# Side-chain edits in a minibinder for histidinol-phosphatase

The starting design is a 78-residue minibinder that lays two helices against histidinol-phosphatase from Planctomycetota.

Target sequence: MSDNQTELTARLELAREIAARAGELTLRYFQDPQLAVERKSDASPVTVADREAEQLMRAEIAAHFSSDGIIGEEFGEQPGDSSYTWVLDPIDGTKSFIHGVPLYGTLVGLTRSDEAVAGVIQMAALDESVFAATGQGAWHQRGNEPPARAQVSTQAKLAESLFCTSADTAFAERADPDGPAAYRRLAEAAGLARTWGDCYGYFLVATGRADVMVDPVFNIWDACAAKPVIEEAGGKFTDWKGEATIHHGEGVATNGRVHDQVLAVLAGR

Starting binder sequence: KSHEERERERKQLVAESVDKMFSAYAEKVEKGELSETELDRLAAWGALYLEYLKGDELYPALKEKFEIVLDAARKMFQ

Structure prediction before any mutation:
């Protein structure tokens, strides 16, 4: 195993552990009728669970990889001396979380020199996770069972595909192409359209249970874990123009077989 | 479990992770292996994590441990 692979494996091992521990912490709040919900300056919801989970993960990373950088939704950026940066979203899908819907997750991603190289999507309320590191495949774990290989679907026809997104109304934030029109085109072209989104949409694609996940707008902490998970499962993760990146604030994740069809539909072709 | 019991358990999980961080930094200081960048991070972010834990039963012990480790780390660069 190369030095880069050894370094990456050690980090993925910690990523799995801290995602599971952070997920366990969030479950102690999940569906608790006494949970206080606060509003950020942009009116988006946040809870003490978001902050505690990120603090737990940051302390663990500092304990094991004190030279690594950290970027997280709740506490911002802590630059590092190594080529590695941890990219954290303690609760992706906070709206699901505060409404007791089990489709929220904890996202732990890693970049090496700004390239996404590892990720964990922890679905604590479902007791499932997917994880991957570049060159090591993607893996799906249910409960305490041994991880099994995760693979995207073999669906080759968009007209027979399940298309997921986080929120159809989020497409209104996009003007070029016209976002609402792009959503309507894709929803009409797909066999089935659902808002089983946030991180769970990427989870479903990586495990072959959906074929397409599209977000018109996201932050790096929504994307970083998803890209290596999708790619190592045999899929494609790109922006809306087909560039394989987490840095463009938008994303298309597919089984690879329908990817070009999705890009053409989004563009109006 | 009661709301208070669940809150105590959650803060304990965070406190345990912060304790691991302080212990790891203490070991690096003892071996002479802590960098100046790591010192700066301990000073800034260790204090932030500890402040969050005010009121937790482990806070007094963690505060003392932090102060000991931080003082020792600063002496490495005198």
């Amino acid at each position: 195993m190369s030095d880069n692979q050894t370094e990456l494996t050690a980090r993925l091992e910690l990523a799995r552990e801290i995602a599971a521990r952070a997920g366990e912490l969030t479950l102690r709040y999940f569906q608790d009728p006494q949970l206080a919900v606060e509003r950020k300056s942009d009116a988006s919801p946040v809870t003490v669970a978001d902050r505690e989970a990120e603090q737990l993960m940051r302390a663990e990373i500092a304990a094991h990889f004190s030279s690594d950088g950290i970027i997280g939704e709740e506490f911002g950026e802590q630059p590092g001396d190594s080529s590695y940066t941890w990219v954290l979203d303690p609760i992706d899908g906070t709206k699901s979380f505060i409404h007791g819907v089990p489709l929220y997750g904890t996202l732990v991603g890693l970049t090496r020199s700004d390239e996404a190289v590892a990720g964990v999507i922890q679905m604590a309320a479902l007791d499932e996770s997917v994880f991957a590191a570049t060159g090591q495949g993607a893996w799906h774990q249910r409960g305490n069972e041994p991880p099994a290989r995760a693979q995207v679907s073999t669906q080759a026809k968009l007209a027979e595909s399940l298309f997921c997104t986080s929120a159809d109304t989020a497409f209104a934030e996009r003007a070029d192409p016209d976002g609402p029109a792009a959503y309507r085109r894709l929803a009409e072209a797909a066999g089935l359209a659902r808002t089983w989104g946030d991180c769970y949409g990427y989870f479903l694609v990586a495990t072959g249970r959906a074929d397409v996940m599209v977000d018109p707008v996201f932050n790096i902490w929504d994307a970083c874990a998803a890209k290596p998970v999708i790619e190592e499962a045999g899929g494609k993760f790109t922006d809306w123009k087909g560039e394989a990146t987490i840095h463009h604030g938008e994303g298309v994740a597919t089984n690879g077989r329908v990817h070009d069809q999705v890009l053409a539909v989004l563009a109006g072709r | 479990k009661s709301h208070e019991e669940r809150e105590r358990e959650r803060k304990q999980l965070v406190a345990e992770s912060v304790d691991k961080m302080f212990s790891a930094y203490a070991e690096k200081v003892e071996k002479g292996e802590l960098s100046e960048t790591e010192l700066d991070r301990l000073a800034a972010w260790g204090a932030l994590y500890l402040e969050y834990l005010k009121g937790d039963e482990l806070y007094p012990a963690l505060k003392e441990k932090f102060e000991i480790v931080l003082d020792a780390a600063r002496k490495m660069f005198q």

The binder's first helix runs from the target loop around D32 and Q34, across the target's helices, to target A62 and A63. Its second helix begins near target loop residues S66 and D81, then sets binder W45, L48, Y49 and Y52 against a patch that includes target Q55, F75 and Q78.

The structures here are computed, not measured, so read every effect on binding as a prediction. Each step makes one edit to the working design, the best variant so far.

## The first helix against the target's helices

Step 1. What does A24->R do to the strength of the complex?

Result: It weakens the modelled complex. Both side chains rest against target A63, and arginine finds no additional partner. A long, charged residue probably gains nothing here to repay the cost of accommodating it.

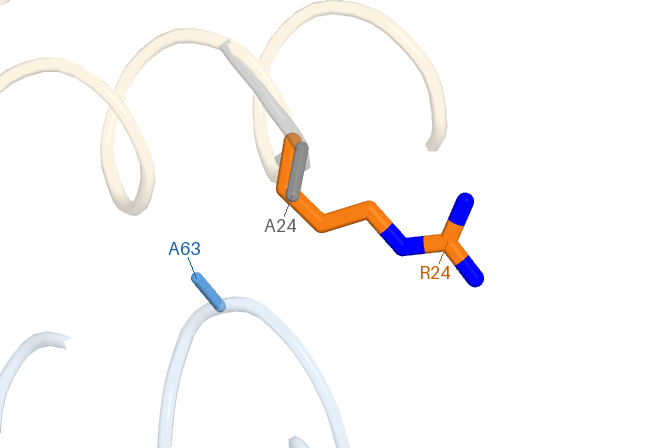
Binder A24->R beside target A63, with the old side chain gray, the new one orange and the target residue blue. Here and below, any dashes link polar atoms that lie close in one sampled model; the text follows the consensus of the predictions, so the two can differ.

Step 2. Does R10->H improve binding to the target?

Result: No, predicted binding gets worse. Histidine keeps arginine's packing against target R28 and Y29 and its hydrogen bond to Y29, but loses the salt bridge to target E52. Elsewhere, binder E38 gains a hydrogen bond to target S67. The rigid ring may fit awkwardly, though the contacts do not settle the cause.

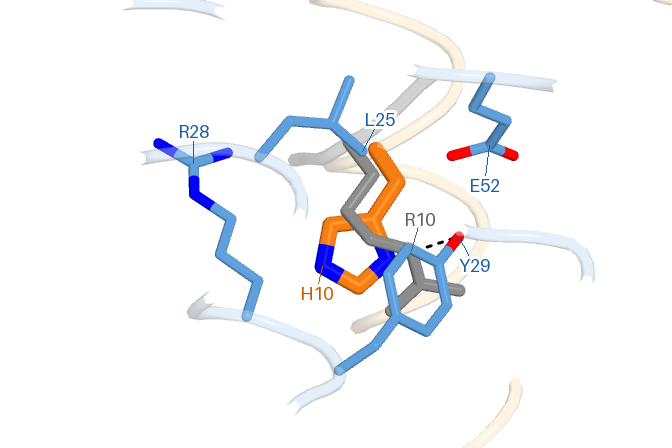
Binder R10->H with target L25, R28, Y29 and E52.

## The second helix against the strand and loops

Step 3. How does the R41->L variant compare with the working design in affinity?

Result: It is predicted to fall short. Binder R41 hydrogen-bonds to the backbone of target S66, D68 and P79, whereas leucine keeps only the packing against target Q78. New contacts from binder W45 and Y49 do not make up the difference, suggesting that this stretch of backbone wants a polar partner.

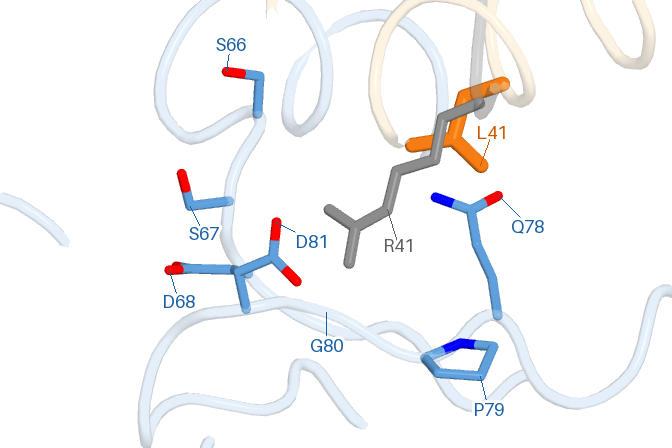
Binder R41->L with target S66, D68, Q78, P79 and their neighbors.

Step 4. Does L48->F push affinity up or down?

Result: Down, and by a large predicted margin. Binder L48 lies against target F75. With phenylalanine, the binder cannot be placed reliably, so there are no new contacts to interpret. Crowding by the larger ring is one possibility.

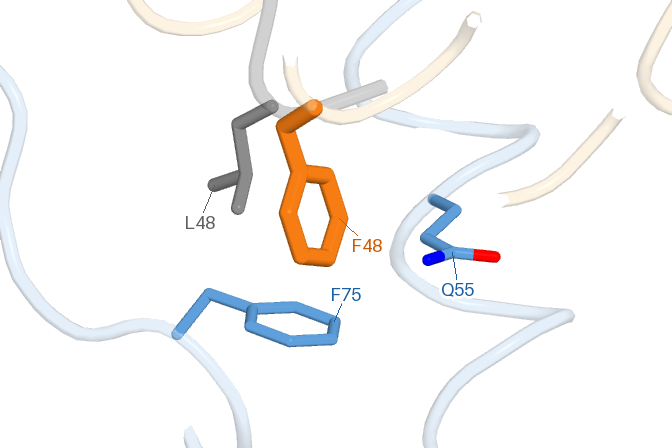
Binder L48->F with target Q55 and F75.

## Polar contacts around target E60 and S66

Step 5. If we introduce K20->R, should we expect the binder to improve?

Result: Yes, improvement is expected, and R20 enters the working design. Either residue at this first-helix position forms a salt bridge with target E60 and sits near the like charge of target R21. Arginine actually loses lysine's packing against E60, so the contacts do not explain the gain.

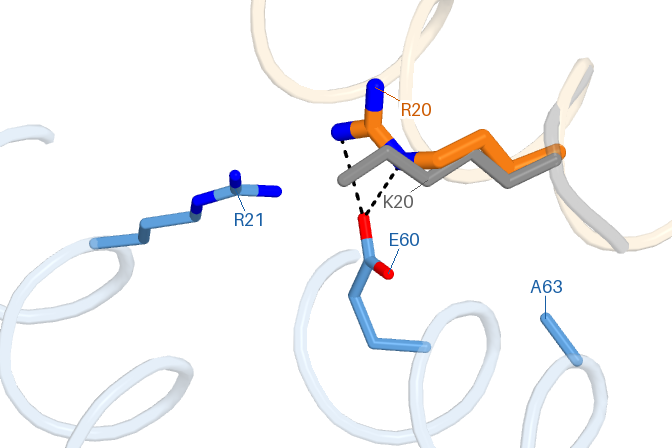
Binder K20->R with target R21, E60 and A63.

Step 6. If S17->A were the only difference from the working design, would binding remain the same?

Result: Yes, computed binding stays about the same. On the first helix, alanine gives up serine's hydrogen bond to target E60 but still fits against target L56 and E60. Binder H3 also gains a hydrogen bond to target Q34. The hydroxyl seems dispensable, but neutral edits are not carried forward, so S17 stays.

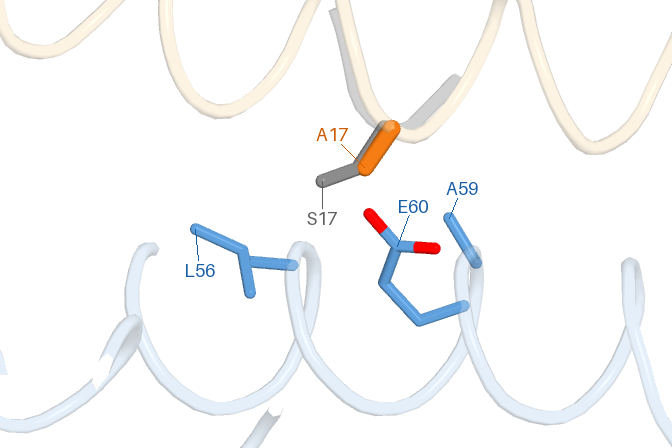
Binder S17->A with target L56, A59 and E60.

Step 7. What does E38->N do to the strength of the complex?

Result: Nothing notable is predicted. Early in the second helix, glutamate touches and hydrogen-bonds to target S66, while the shorter asparagine bonds to that residue's backbone. Hydrogen bonds from binder K28 to target S66 and binder S35 to target D81 disappear, apparently at little cost.

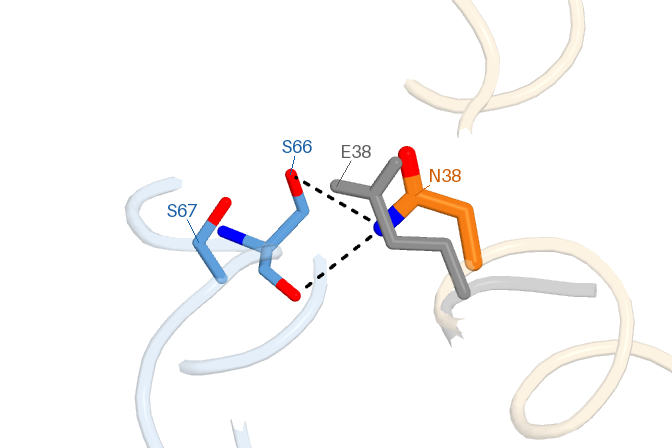
Binder E38->N with target S66 and S67.

## The first helix near target Y29 and S66

Step 8. Does R10->A improve binding to the target?

Result: Yes, predicted binding improves greatly, and A10 is carried forward. Alanine gives up the salt bridge to target E52 and the hydrogen bond to target Y29, but nestles against target L25 as well as R28 and Y29.

Other contacts shift too. Binder H3 gains packing and a hydrogen bond with target D32, and the backbone of binder L13 bonds to target R21. Binder R6 loses its salt bridge to target D32, and binder K28 its hydrogen bond to target S66.

A small, helix-favoring residue may let the binder settle better than either arginine or histidine allows. Polar contacts are not automatically worth keeping, since their formation also strips water from the partners.

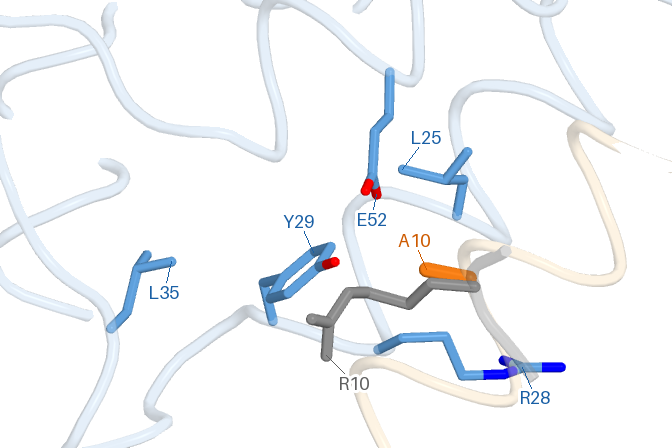
Binder R10->A with target L25, R28, Y29, L35 and E52.

Step 9. How does the K28->R variant compare with the working design in affinity?

Result: The two match closely in predicted affinity. Lysine only grazes target S66. Arginine lies against it and hydrogen-bonds to the backbone of target A62 and A63. Those bonds may merely offset the cost of immobilizing a flexible side chain.

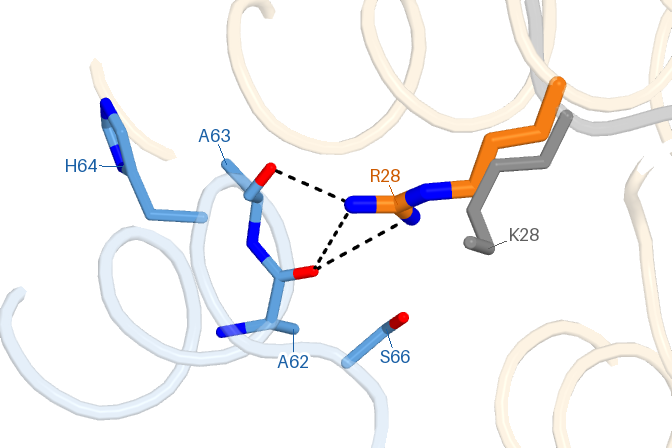
Binder K28->R with target A62, A63, H64 and S66.

## The target loop from P79 to D81

Step 10. Does S35->D push affinity up or down?

Result: Neither direction, the prediction suggests. In the binder's loop, serine's hydrogen bond to target D81 gives way to a close pairing of negative charges. Binder T37 and R41 also lose hydrogen bonds, to target D81 and D68 respectively. A new salt bridge from binder R41 to target D81, along with added contacts to target Q55, may compensate.

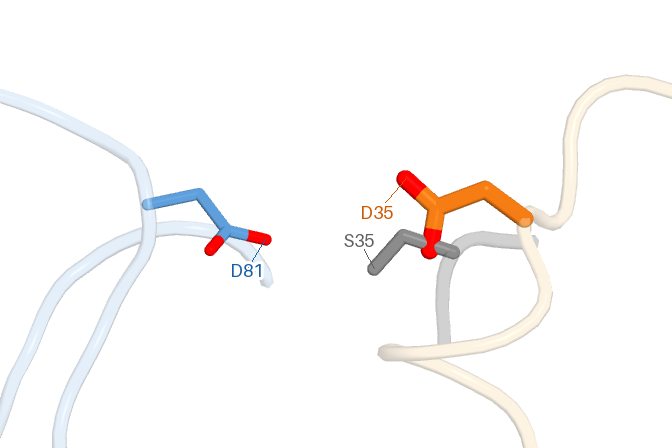
Binder S35->D with target D81.

Step 11. If we introduce R41->N, should we expect the binder to improve?

Result: Yes, expect an improvement, and N41 joins the working design. Of arginine's hydrogen bonds, asparagine retains the one to the backbone of target P79, and it still leans on target Q78. Binder Y52 gains contact with target F75, although binder E38 nears the like charge of target D81 and binder L13 loses its bond to target R21. Given leucine's decline here, a plausible reading is that asparagine supplies a useful backbone bond without arginine's bulk or charge.

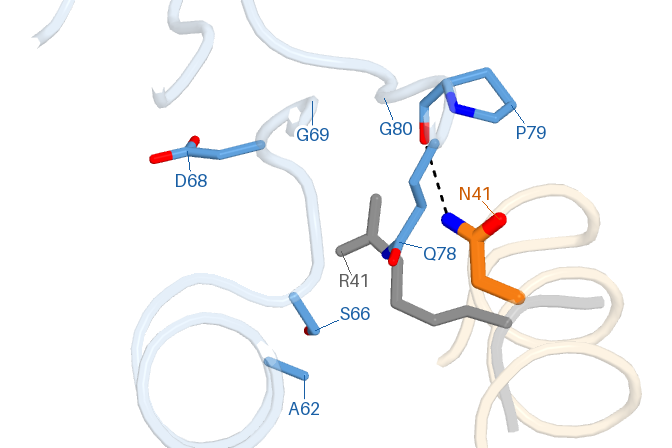
Binder R41->N with target S66, D68, Q78, P79 and their neighbors.

## Polar positions along both helices

Step 12. If H3->Y were the only difference from the working design, would binding remain the same?

Result: Yes, modelled binding is about the same. Near the binder's N-terminus, tyrosine trades histidine's hydrogen bond to target D32 for broader packing that adds target Y29 and L35. Packing elsewhere is both gained and lost, and the changes appear to cancel.

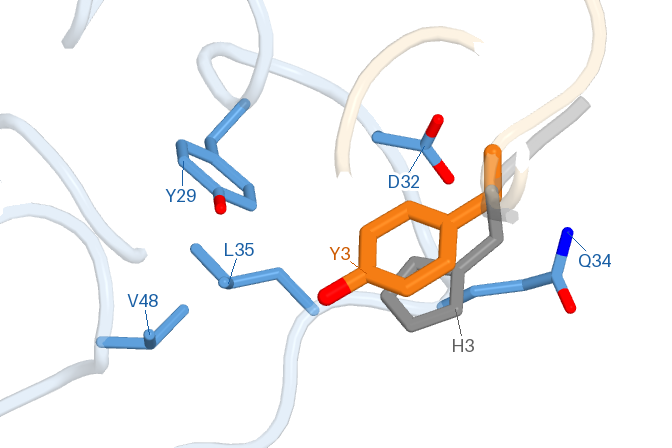
Binder H3->Y with target Y29, D32, Q34, L35 and V48.

Step 13. What does E38->Q do to the strength of the complex?

Result: Its computed strength hardly changes. Glutamine preserves the hydrogen bonds to target S66 and S67 while removing a negative charge near target D81. That repulsion is probably mild, perhaps because water screens it.

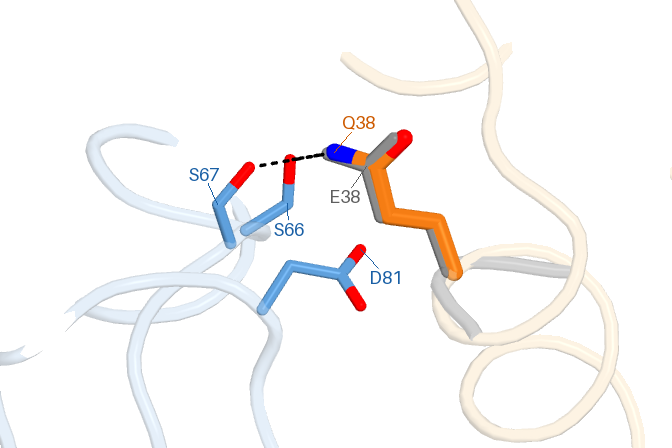
Binder E38->Q with target S66, S67 and D81.

Step 14. Does E7->Q improve binding to the target?

Result: No, it is predicted to be roughly neutral. Glutamate on the first helix rests against target Y29, which glutamine only brushes. Binder E38 also ceases to sit near target D81. Neither change seems to matter much.

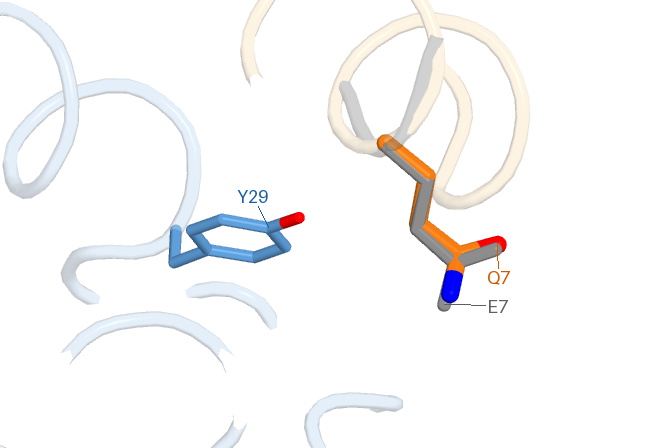
Binder E7->Q with target Y29.

Step 15. How does the R20->K variant compare with the working design in affinity?

Result: It is a close match in the prediction, so R20 stays. Lysine keeps the salt bridge to target E60, regains packing there and remains near target R21, while binder E38 no longer approaches target D81. Arginine's advantage in step 5 does not recur. It may depend on the rest of the design, but the contacts do not show why.

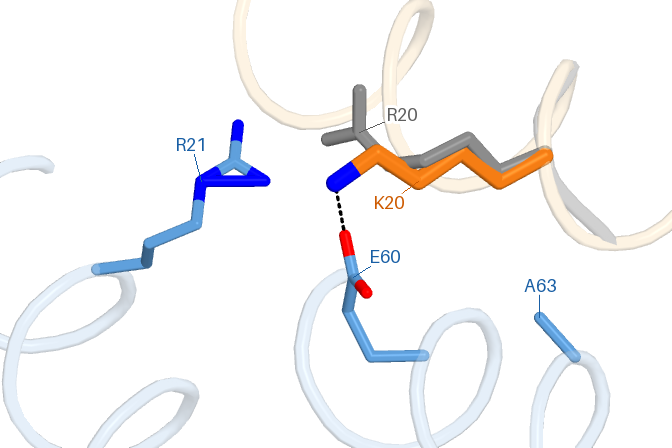
Binder R20->K with target R21, E60 and A63.

Step 16. Does N41->L push affinity up or down?

Result: Predicted affinity goes down. Leucine touches target S66 and Q78 but cannot replace asparagine's hydrogen bond to the backbone of target P79. Binder S35 and T37 lose contacts with target D81, while binder L13 and Y25 gain others. As in step 3, nonpolar packing seems a poor substitute for bonding to this loop.

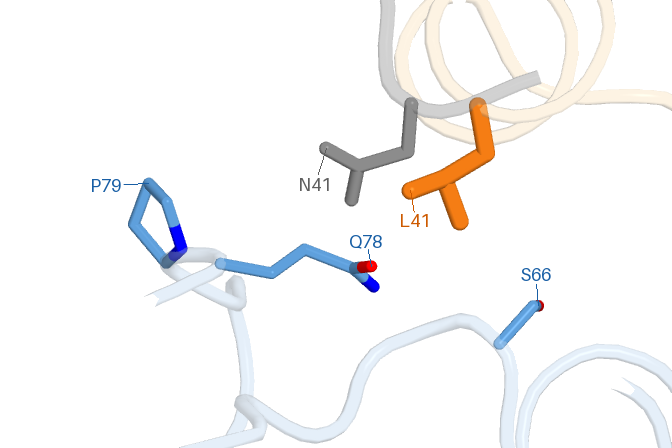
Binder N41->L with target S66, Q78 and P79.

Step 17. If we introduce E38->H, should we expect the binder to improve?

Result: No, expect no meaningful change. Histidine maintains the hydrogen bonds to target S66 and S67 and removes the like charge near target D81, while binder Y25 loses touch with target S66. This position appears to accept a range of polar residues.

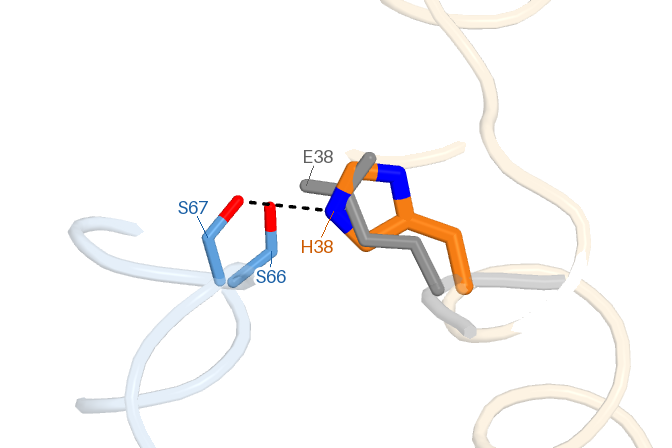
Binder E38->H with target S66 and S67.

## The whole interface

The best design overall comes from step 11. It carries R10->A, K20->R and R41->N, and is predicted to bind far better than the start, with a confidently modelled interface.

Final binder sequence: KSHEEREREAKQLVAESVDRMFSAYAEKVEKGELSETELDNLAAWGALYLEYLKGDELYPALKEKFEIVLDAARKMFQ

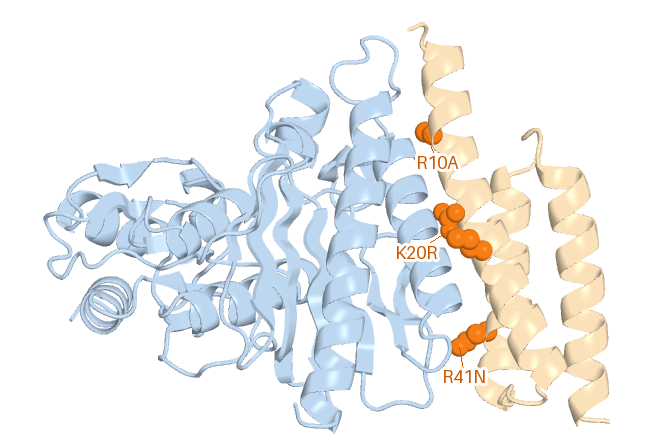
The final complex, with the target pale blue, the binder pale orange and the side chains that differ from the start as orange spheres.

The predictions favor a binder with alanine at position 10, against target L25, R28 and Y29, and at position 24, against target A63. At binder position 41 they favor a compact hydrogen-bond donor, asparagine, facing the backbone of target P79. Leucine suits binder position 48 beside target F75. Binder M21, W45, Y49 and Y52 supply further packing, though no edit tests them.

At binder position 20, arginine or lysine pairs with target E60, with arginine ahead in only one comparison. Binder positions 3, 7, 17, 28, 35 and 38 tolerate the substitutions tried, without predicted benefit. The choices to avoid, according to the predictions, are arginine or histidine at 10, arginine at 24, leucine at 41 and phenylalanine at 48.